# Substitutions in a minibinder against a Prevotella helix-turn-helix domain-containing protein

The target was a helix-turn-helix domain-containing protein from Prevotella.

Target sequence: MEKTAESKCKMVVRLYKEQKHTIKEIAEIAGVPSVQTVYAILDEYKVPRLRKRNVARSVSISIDTELDAMIAKAKPKNLSKWLCEMAKRGARN

Starting minibinder: SMATATIRFAGGGYLRIILRRIGRDVWRVTIRDQDDRVLAVTDETFPPRRADEVAENTARLIADELRRMAQ

Co-folded model of the target and the binder:
């Protein structure tokens, strides 16, 4: 098993302690190959597991138009009902 | 347990889809805007392993439909 560079290990530890990133995101940002590598680094550096990591995982989609403008043009009769339908469809598929 | 997805718009607006586990397979889906206003709340049923998928699916559906309707 190849050793991970010390600078990457320090980045993993810093990102973990900040509690702004999921473990998968930490792996991606630090440039390490897997979630298992992140945990191995934490163990090697004696960083205790945080009992309740409250990091919301984030998937981001960007739209080049303002939200209010899109809603004004779309003119849904019931925005709340429309959004609930999208959630229902998202759960099915 | 919690899963989220965010749709970001021009000018700093966003929609945040938040799934919070409230039962074994029961999830409260909340959709909020940049002003922290709750725009929708609904409960849906799906296994916990699908939470990240459902959050992403919901965000993509909303984004795709908004683009279509705003044409």
């Amino acid at each position: 098993m190849e050793k991970t560079a010390e600078s990457k290990c320090k980045m993993v530890v810093r990102l973990y302690k900040e509690q702004k990133h999921t473990i998968k995101e930490i792996a991606e940002i630090a440039g390490v190959p897997s979630v298992q590598t992140v945990y191995a680094i934490l163990d090697e550096y004696k960083v205790p597991r945080l009992r309740k990591r409250n990091v919301a995982r984030s998937v981001s989609i960007s739209i080049d138009t303002e939200l209010d403008a899109m809603i004004a043009k779309a003119k849904p009769k019931n925005l709340s009902k429309w959004l609930c339908e999208m959630a229902k469809r998202g759960a099915r598929n | 347990s919690m899963a989220t997805a965010t749709i970001r718009f021009a000018g700093g607006g966003y929609l945040r889809i938040i799934l919070r586990r409230i039962g074994r397979d029961v999830w409260r889906v909340t959709i909020r805007d940049q002003d922290d206003r709750v725009l929708a709340v609904t409960d849906e049923t799906f296994p916990p392993r699908r939470a990240d998928e459902v959050a992403e699916n919901t965000a993509r559906l909303i984004a795709d439909e908004l683009r279509r309707m705003a044409q």

All structures and binding outcomes here were computed, and none was measured in an experiment.

## Step 1: F9L

F9L was predicted to be affinity-reducing. Phe9, on the binder's first strand, had rested against target Ile63, Glu66, Leu67 and Met70, whereas leucine reached only Leu67. Binder Leu15, Ala63 and Met69 also lost contacts. The smaller side chain probably could not span the surface that the ring had covered, and the starting sequence remained the working design.

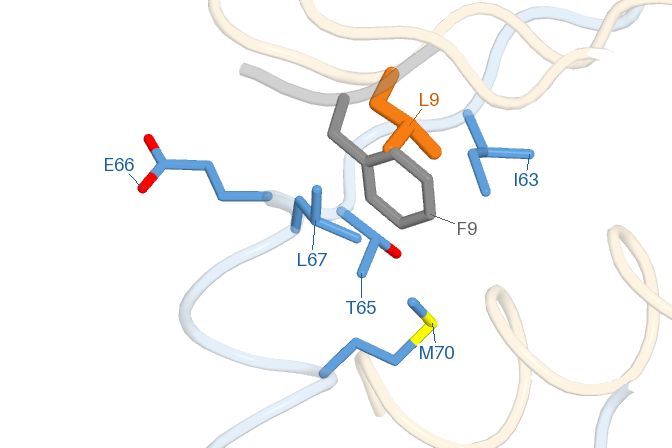
F9L near target Ile63, Thr65, Glu66, Leu67 and Met70, with the old side chain gray, the new one orange and target residues blue. Dashes in these pictures mark polar contacts in a single prediction; only those that persist from model to model count as bonds in the text.

## Step 2: A3P+T6D+E65S

The A3P+T6D+E65S variant and the working design were predicted to bind about equally. Binder position 3 had no stable contact as either residue, and Ser65, on the helix, still met target Trp82. Asp6 kept the first strand's backbone hydrogen bonds to target Val59 and Ile61, which need no particular side chain. These preserved contacts may explain the tolerance. The substitutions were not kept.

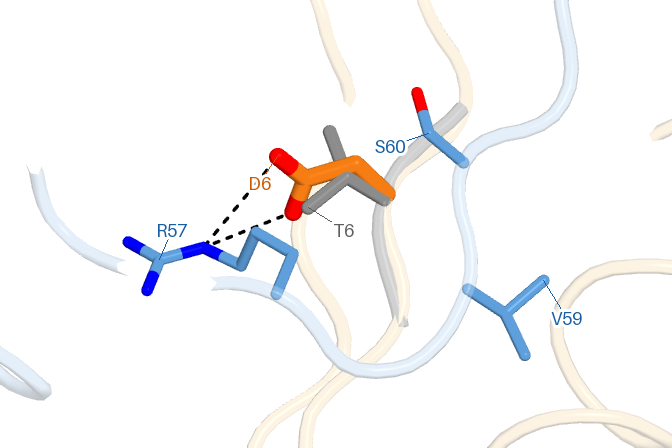
T6D near target Arg57, Val59 and Ser60, with the old binder superimposed on the new pose.

## Step 3: I7V+E56R+L61P

Predicted engagement of the target waned with I7V+E56R+L61P. Binder Val7 and Arg56 retained their partners, target Ile63 and Val59. On the binder's helix, however, Leu61 had leaned on target Arg89, while proline only grazed Met86, and binder Asn57 lost its hydrogen bond to the backbone of target Gly90. Proline disrupts helices and was a plausible cause, though it was not tested alone. The set was dropped.

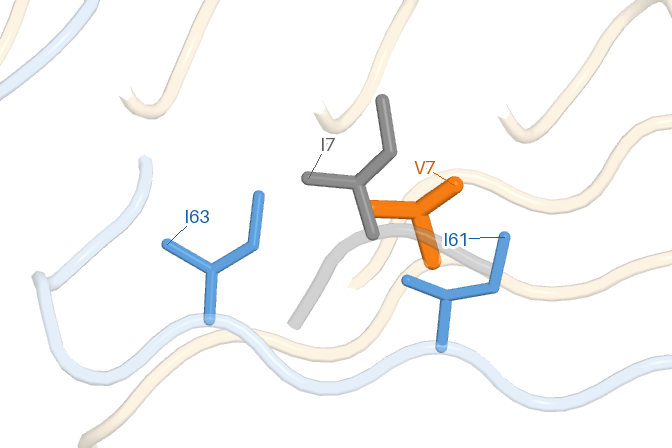
I7V beside target Ile61 and Ile63.

## Step 4: F9Y

Predicted affinity improved with F9Y. Tyrosine kept all of phenylalanine's partners and added target Thr65. Binder Leu66 and Arg67 gained contacts with target Ile71 and Met70, respectively, while binder Ile7 moved from target Ile63 to Ile61. Together with F9L, this suggested that the site suited an aromatic ring, with the hydroxyl extending its reach. This variant became the working design.

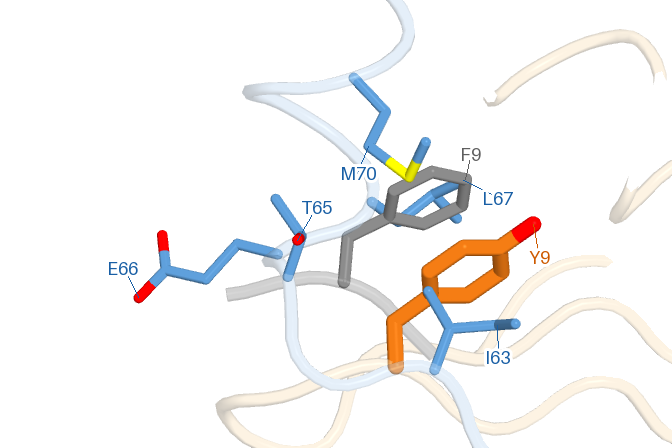
F9Y among target Ile63, Thr65, Glu66, Leu67 and Met70.

## Step 5: I31L

The I31L variant's predicted binding was far weaker than that of the working design. Either residue, on the binder's third strand, touched target Leu83, but binder Ala10 lost its backbone pairing with target Thr65, and binder Ile7 lost target Ile61. Isoleucine's β-branched shape favors strands and may have supported the sheet better, although the local contact did not explain so large a drop. Ile31 stayed.

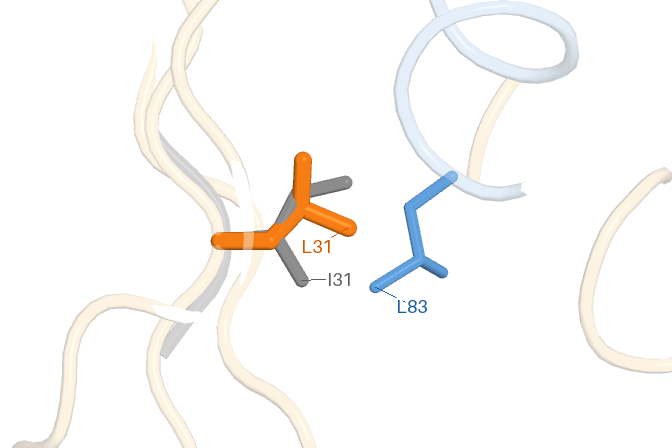
I31L beside target Leu83, with the old binder superimposed on the new pose.

## Step 6: T4N+T6L+E65V

T4N+T6L+E65V was predicted to be strongly affinity-reducing. Binder Thr4 had hydrogen-bonded to target Ser58, Thr6 had paired with target Val59 and Ile61, and Glu65 had lain against target Trp82 and Met86. The variant could not be placed reliably on the target, so no new contacts were available to explain the loss. It was discarded.

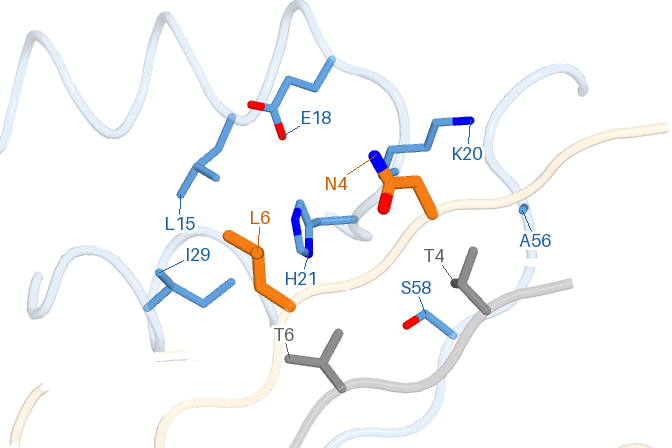
T4N and T6L near target Leu15, Glu18, Lys20, His21, Ile29, Ala56 and Ser58, with the variant superimposed on the earlier design's pose.

## Step 7: A70M

Against the working design, the A70M variant was predicted to bind much more weakly. Ala70, at the end of the binder's helix, had nestled against target Met70, Lys73 and Ala74. Methionine lost Ala74, and binder Leu66 and Arg67 gave up the contacts gained in step 4. The longer side chain may have propped the helices apart, so alanine was retained.

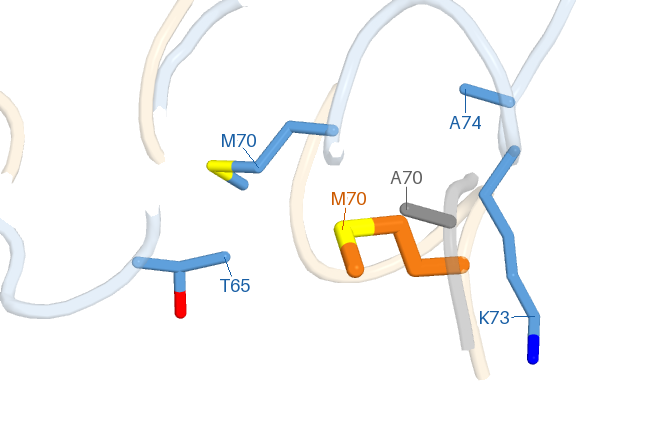
A70M on the binder near target Thr65, Met70, Lys73 and Ala74.

## Step 8: E44S+V54G+R67E

Modelled engagement fell sharply with E44S+V54G+R67E. Glu44, on the binder's fourth strand, had touched target Lys88 and Ala91, but serine held no stable contact. On the helix, Gly54 only brushed target Ala91, where valine had sat firmly, while Glu67 kept target Met70 and added Ile63. Binder Phe46 and Arg50 also lost their hold on Ala91. Thinner coverage of the target's last helix was a likely cause, and the set was dropped.

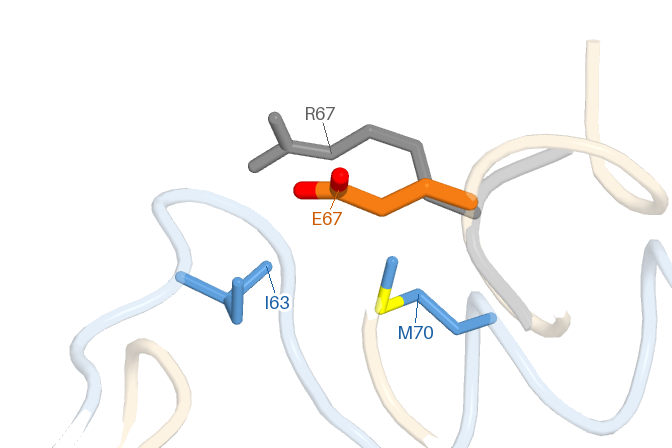
R67E near target Ile63 and Met70, with the old binder superimposed on the new pose.

## Step 9: E44M+T58V+I62F

Predicted affinity was severely compromised by E44M+T58V+I62F. Binder Met44 traded target Ala91 for Ala87, Val58 added target Gly90, and the bulkier Phe62 kept isoleucine's partners, target Trp82, Leu83 and Met86. Meanwhile, binder Val29 lost target Ala87 and Phe46 lost Ala91. The added hydrophobic bulk may have disturbed a close fit, but no single substitution could be blamed. None was kept.

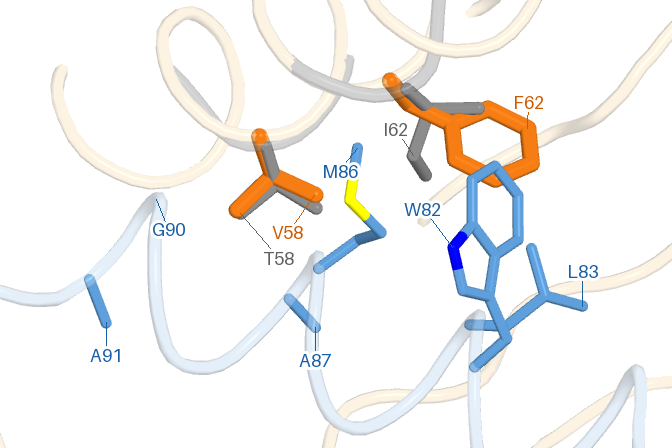
I62F and T58V near target Trp82, Leu83, Met86, Ala87, Gly90 and Ala91, with the old binder superimposed on the new pose.

## Step 10: A40E

For A40E, computed binding was far weaker than that of the working design. Ala40, on the binder's fourth strand, had sat against target Ser80 and Leu83. Glutamate hydrogen-bonded to Ser80 and touched Leu83 and Cys84, so the contacts alone did not explain the decline. Burying a charge beside nonpolar residues may have cost more than the new bond returned. Ala40 stayed.

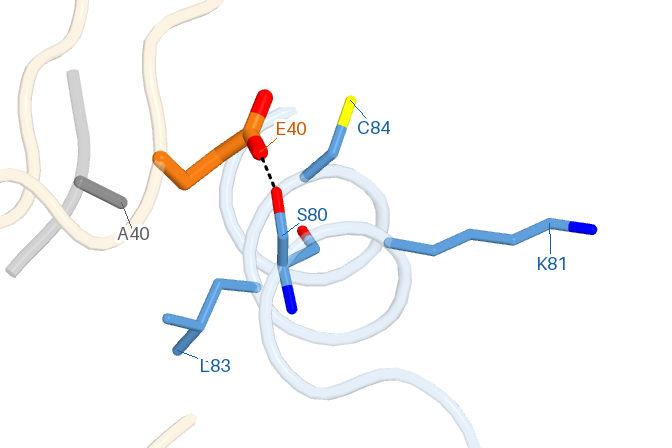
A40E near target Ser80, Lys81, Leu83 and Cys84.

## Step 11: E53R

E53R was predicted to be roughly affinity-neutral. Both side chains, on the binder's helix, only skimmed the target's terminal Asn93. The charge reversal probably mattered little at so peripheral a position, and it was not adopted.

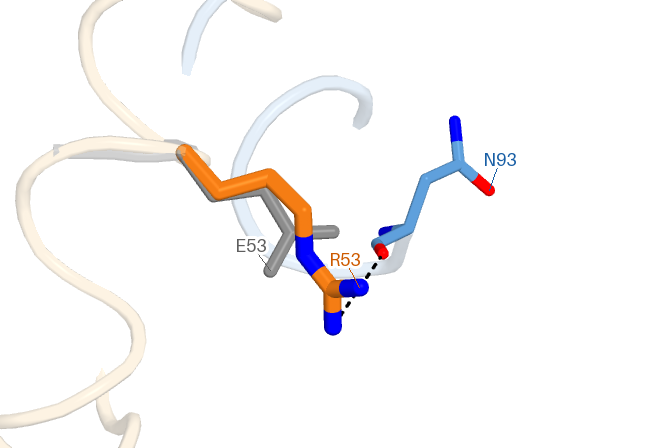
E53R near target Asn93.

## Step 12: T6N+Y9I+V41L

The T6N+Y9I+V41L variant was predicted to bind far more weakly than the working design. Binder Asn6 and Ile9 held no stable target contacts, while position 41, on the fourth strand, still only grazed target Cys84. The binder shifted, and its Arg8 and Ala10 lost their backbone bonds to the target. Removing the ring at position 9 was a likely contributor, given step 1, but was not isolated here. The variant was discarded.

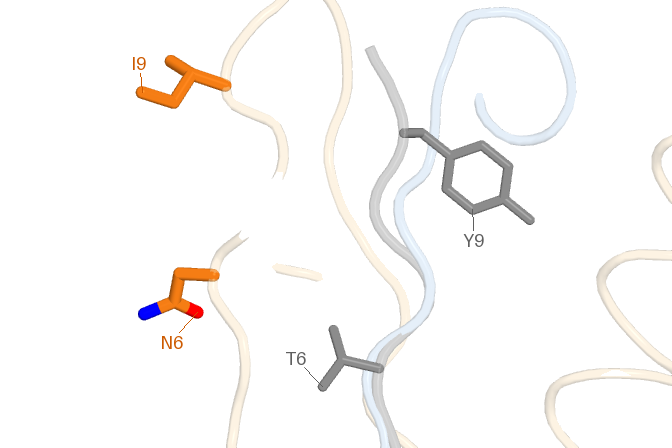
Y9I and T6N, with the old binder superimposed on the new pose and no target residue close enough to draw.

## Step 13: V54A+L61F+L66N

Predicted engagement dropped steeply with V54A+L61F+L66N. Along the binder's helix, Val54 had met target Ala91, Leu61 had met Arg89, and Leu66 had met Met70, Ile71 and Trp82. Polar asparagine seemed ill suited to that last, hydrophobic patch, but the variant yielded no trustworthy complex from which to judge. It was not kept.

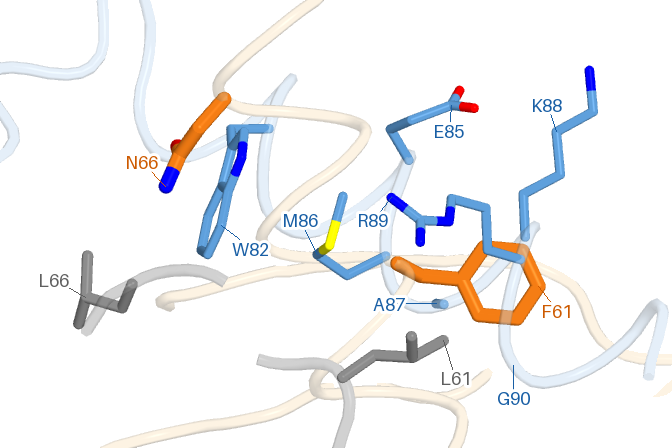
L66N and L61F near target Trp82, Glu85, Met86, Ala87, Lys88, Arg89 and Gly90, with the variant superimposed on the earlier design's pose.

## Step 14: L66I

L66I greatly compromised predicted affinity. Isoleucine lost leucine's partners, target Met70, Ile71 and Trp82, and touched Ile63 instead. Binder Tyr9 also lost target Met70. Hydrophobicity alone was apparently insufficient: branching close to the backbone probably limited reach into this patch and suited the helix less well. The working design kept Leu66.

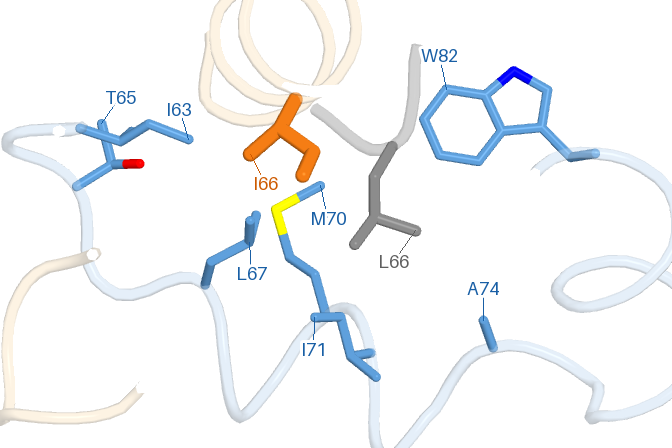
L66I near target Ile63, Thr65, Leu67, Met70, Ile71, Ala74 and Trp82.

## Step 15: L39S+E65W+A70E

With L39S+E65W+A70E, predicted binding fell far below that of the working design. Binder Leu39, on the fourth strand, had covered target Leu83, Glu65 had met target Trp82 and Met86, and Ala70 had fitted against the helix bearing target Ala74. Enlarging position 70 may have hurt, as in step 7, but the variant's placement was too uncertain to tell. The set was dropped.

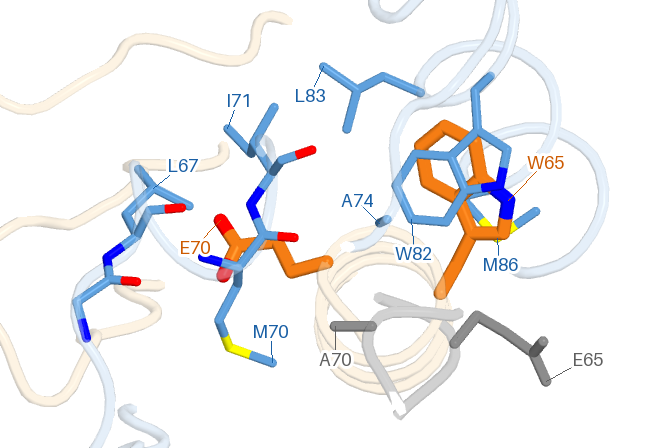
E65W and A70E near target Glu66, Leu67, Met70, Ile71, Ala74, Trp82, Leu83 and Met86, with the variant superimposed on the earlier design's pose.

## Step 16: T6I+R16Q+L66M

T6I+R16Q+L66M was predicted to be affinity-enhancing. Binder Ile6 preserved the backbone pairing and added contacts with target Ile29 and Ser60. Gln16, on the second strand, kept arginine's hydrogen bond to target His21 but gave up its packing there and its salt bridge to Glu18. Flexible, unbranched Met66 retained target Met70, Ile71 and Trp82. The added nonpolar contact at position 6 may have helped, though the gain belonged to the set as a whole. All three were carried forward.

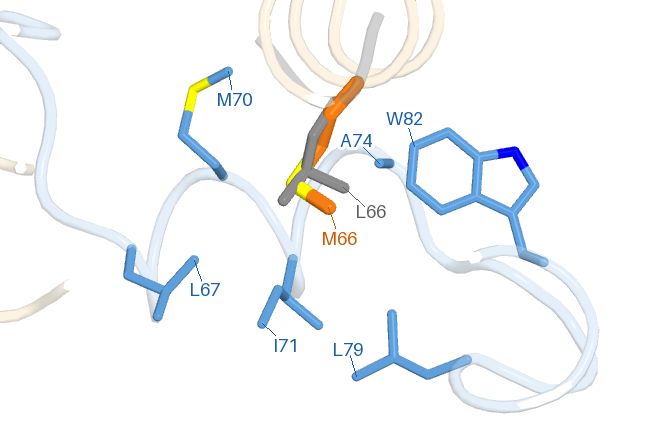
L66M among target Leu67, Met70, Ile71, Ala74, Leu79 and Trp82.

## The resulting design

The best design carried T6I+F9Y+R16Q+L66M. It was predicted to bind far better than the starting minibinder, with a confidently modelled interface.

Final sequence: SMATAIIRYAGGGYLQIILRRIGRDVWRVTIRDQDDRVLAVTDETFPPRRADEVAENTARLIADEMRRMAQ

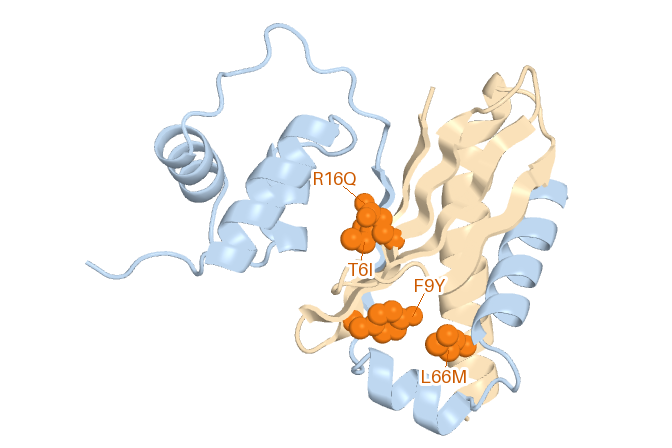
The whole final complex, with the target pale blue, the binder pale orange and side chains that differ from the start as orange spheres.

## What the predictions favor against this target

The predictions favored a binder whose first strand paired with the target's backbone from Arg57 to Thr65, through binder positions 4, 6, 8 and 10. Along that strand, position 9 did best with an aromatic ring, especially tyrosine, against target Ile63, Thr65, Glu66, Leu67 and Met70. Isoleucine at position 6 was part of a favorable combination.

The target's helices called for closely fitted nonpolar side chains: leucine or methionine at binder position 66 against target Met70, Ile71 and Trp82, isoleucine at 31 against Leu83, and small alanines at 40 and 70. Binder Leu39, Glu44, Val54, Leu61 and Ile62 covered the target's last helix, and every combination that changed them fared worse, although none was tested alone.

The changes to avoid were removing the ring at position 9, swapping leucine and isoleucine at 31 or 66, placing glutamate at 40, enlarging 70 and, probably, putting proline within the helix. Peripheral positions 3 and 53 tolerated the substitutions tried, with no predicted benefit.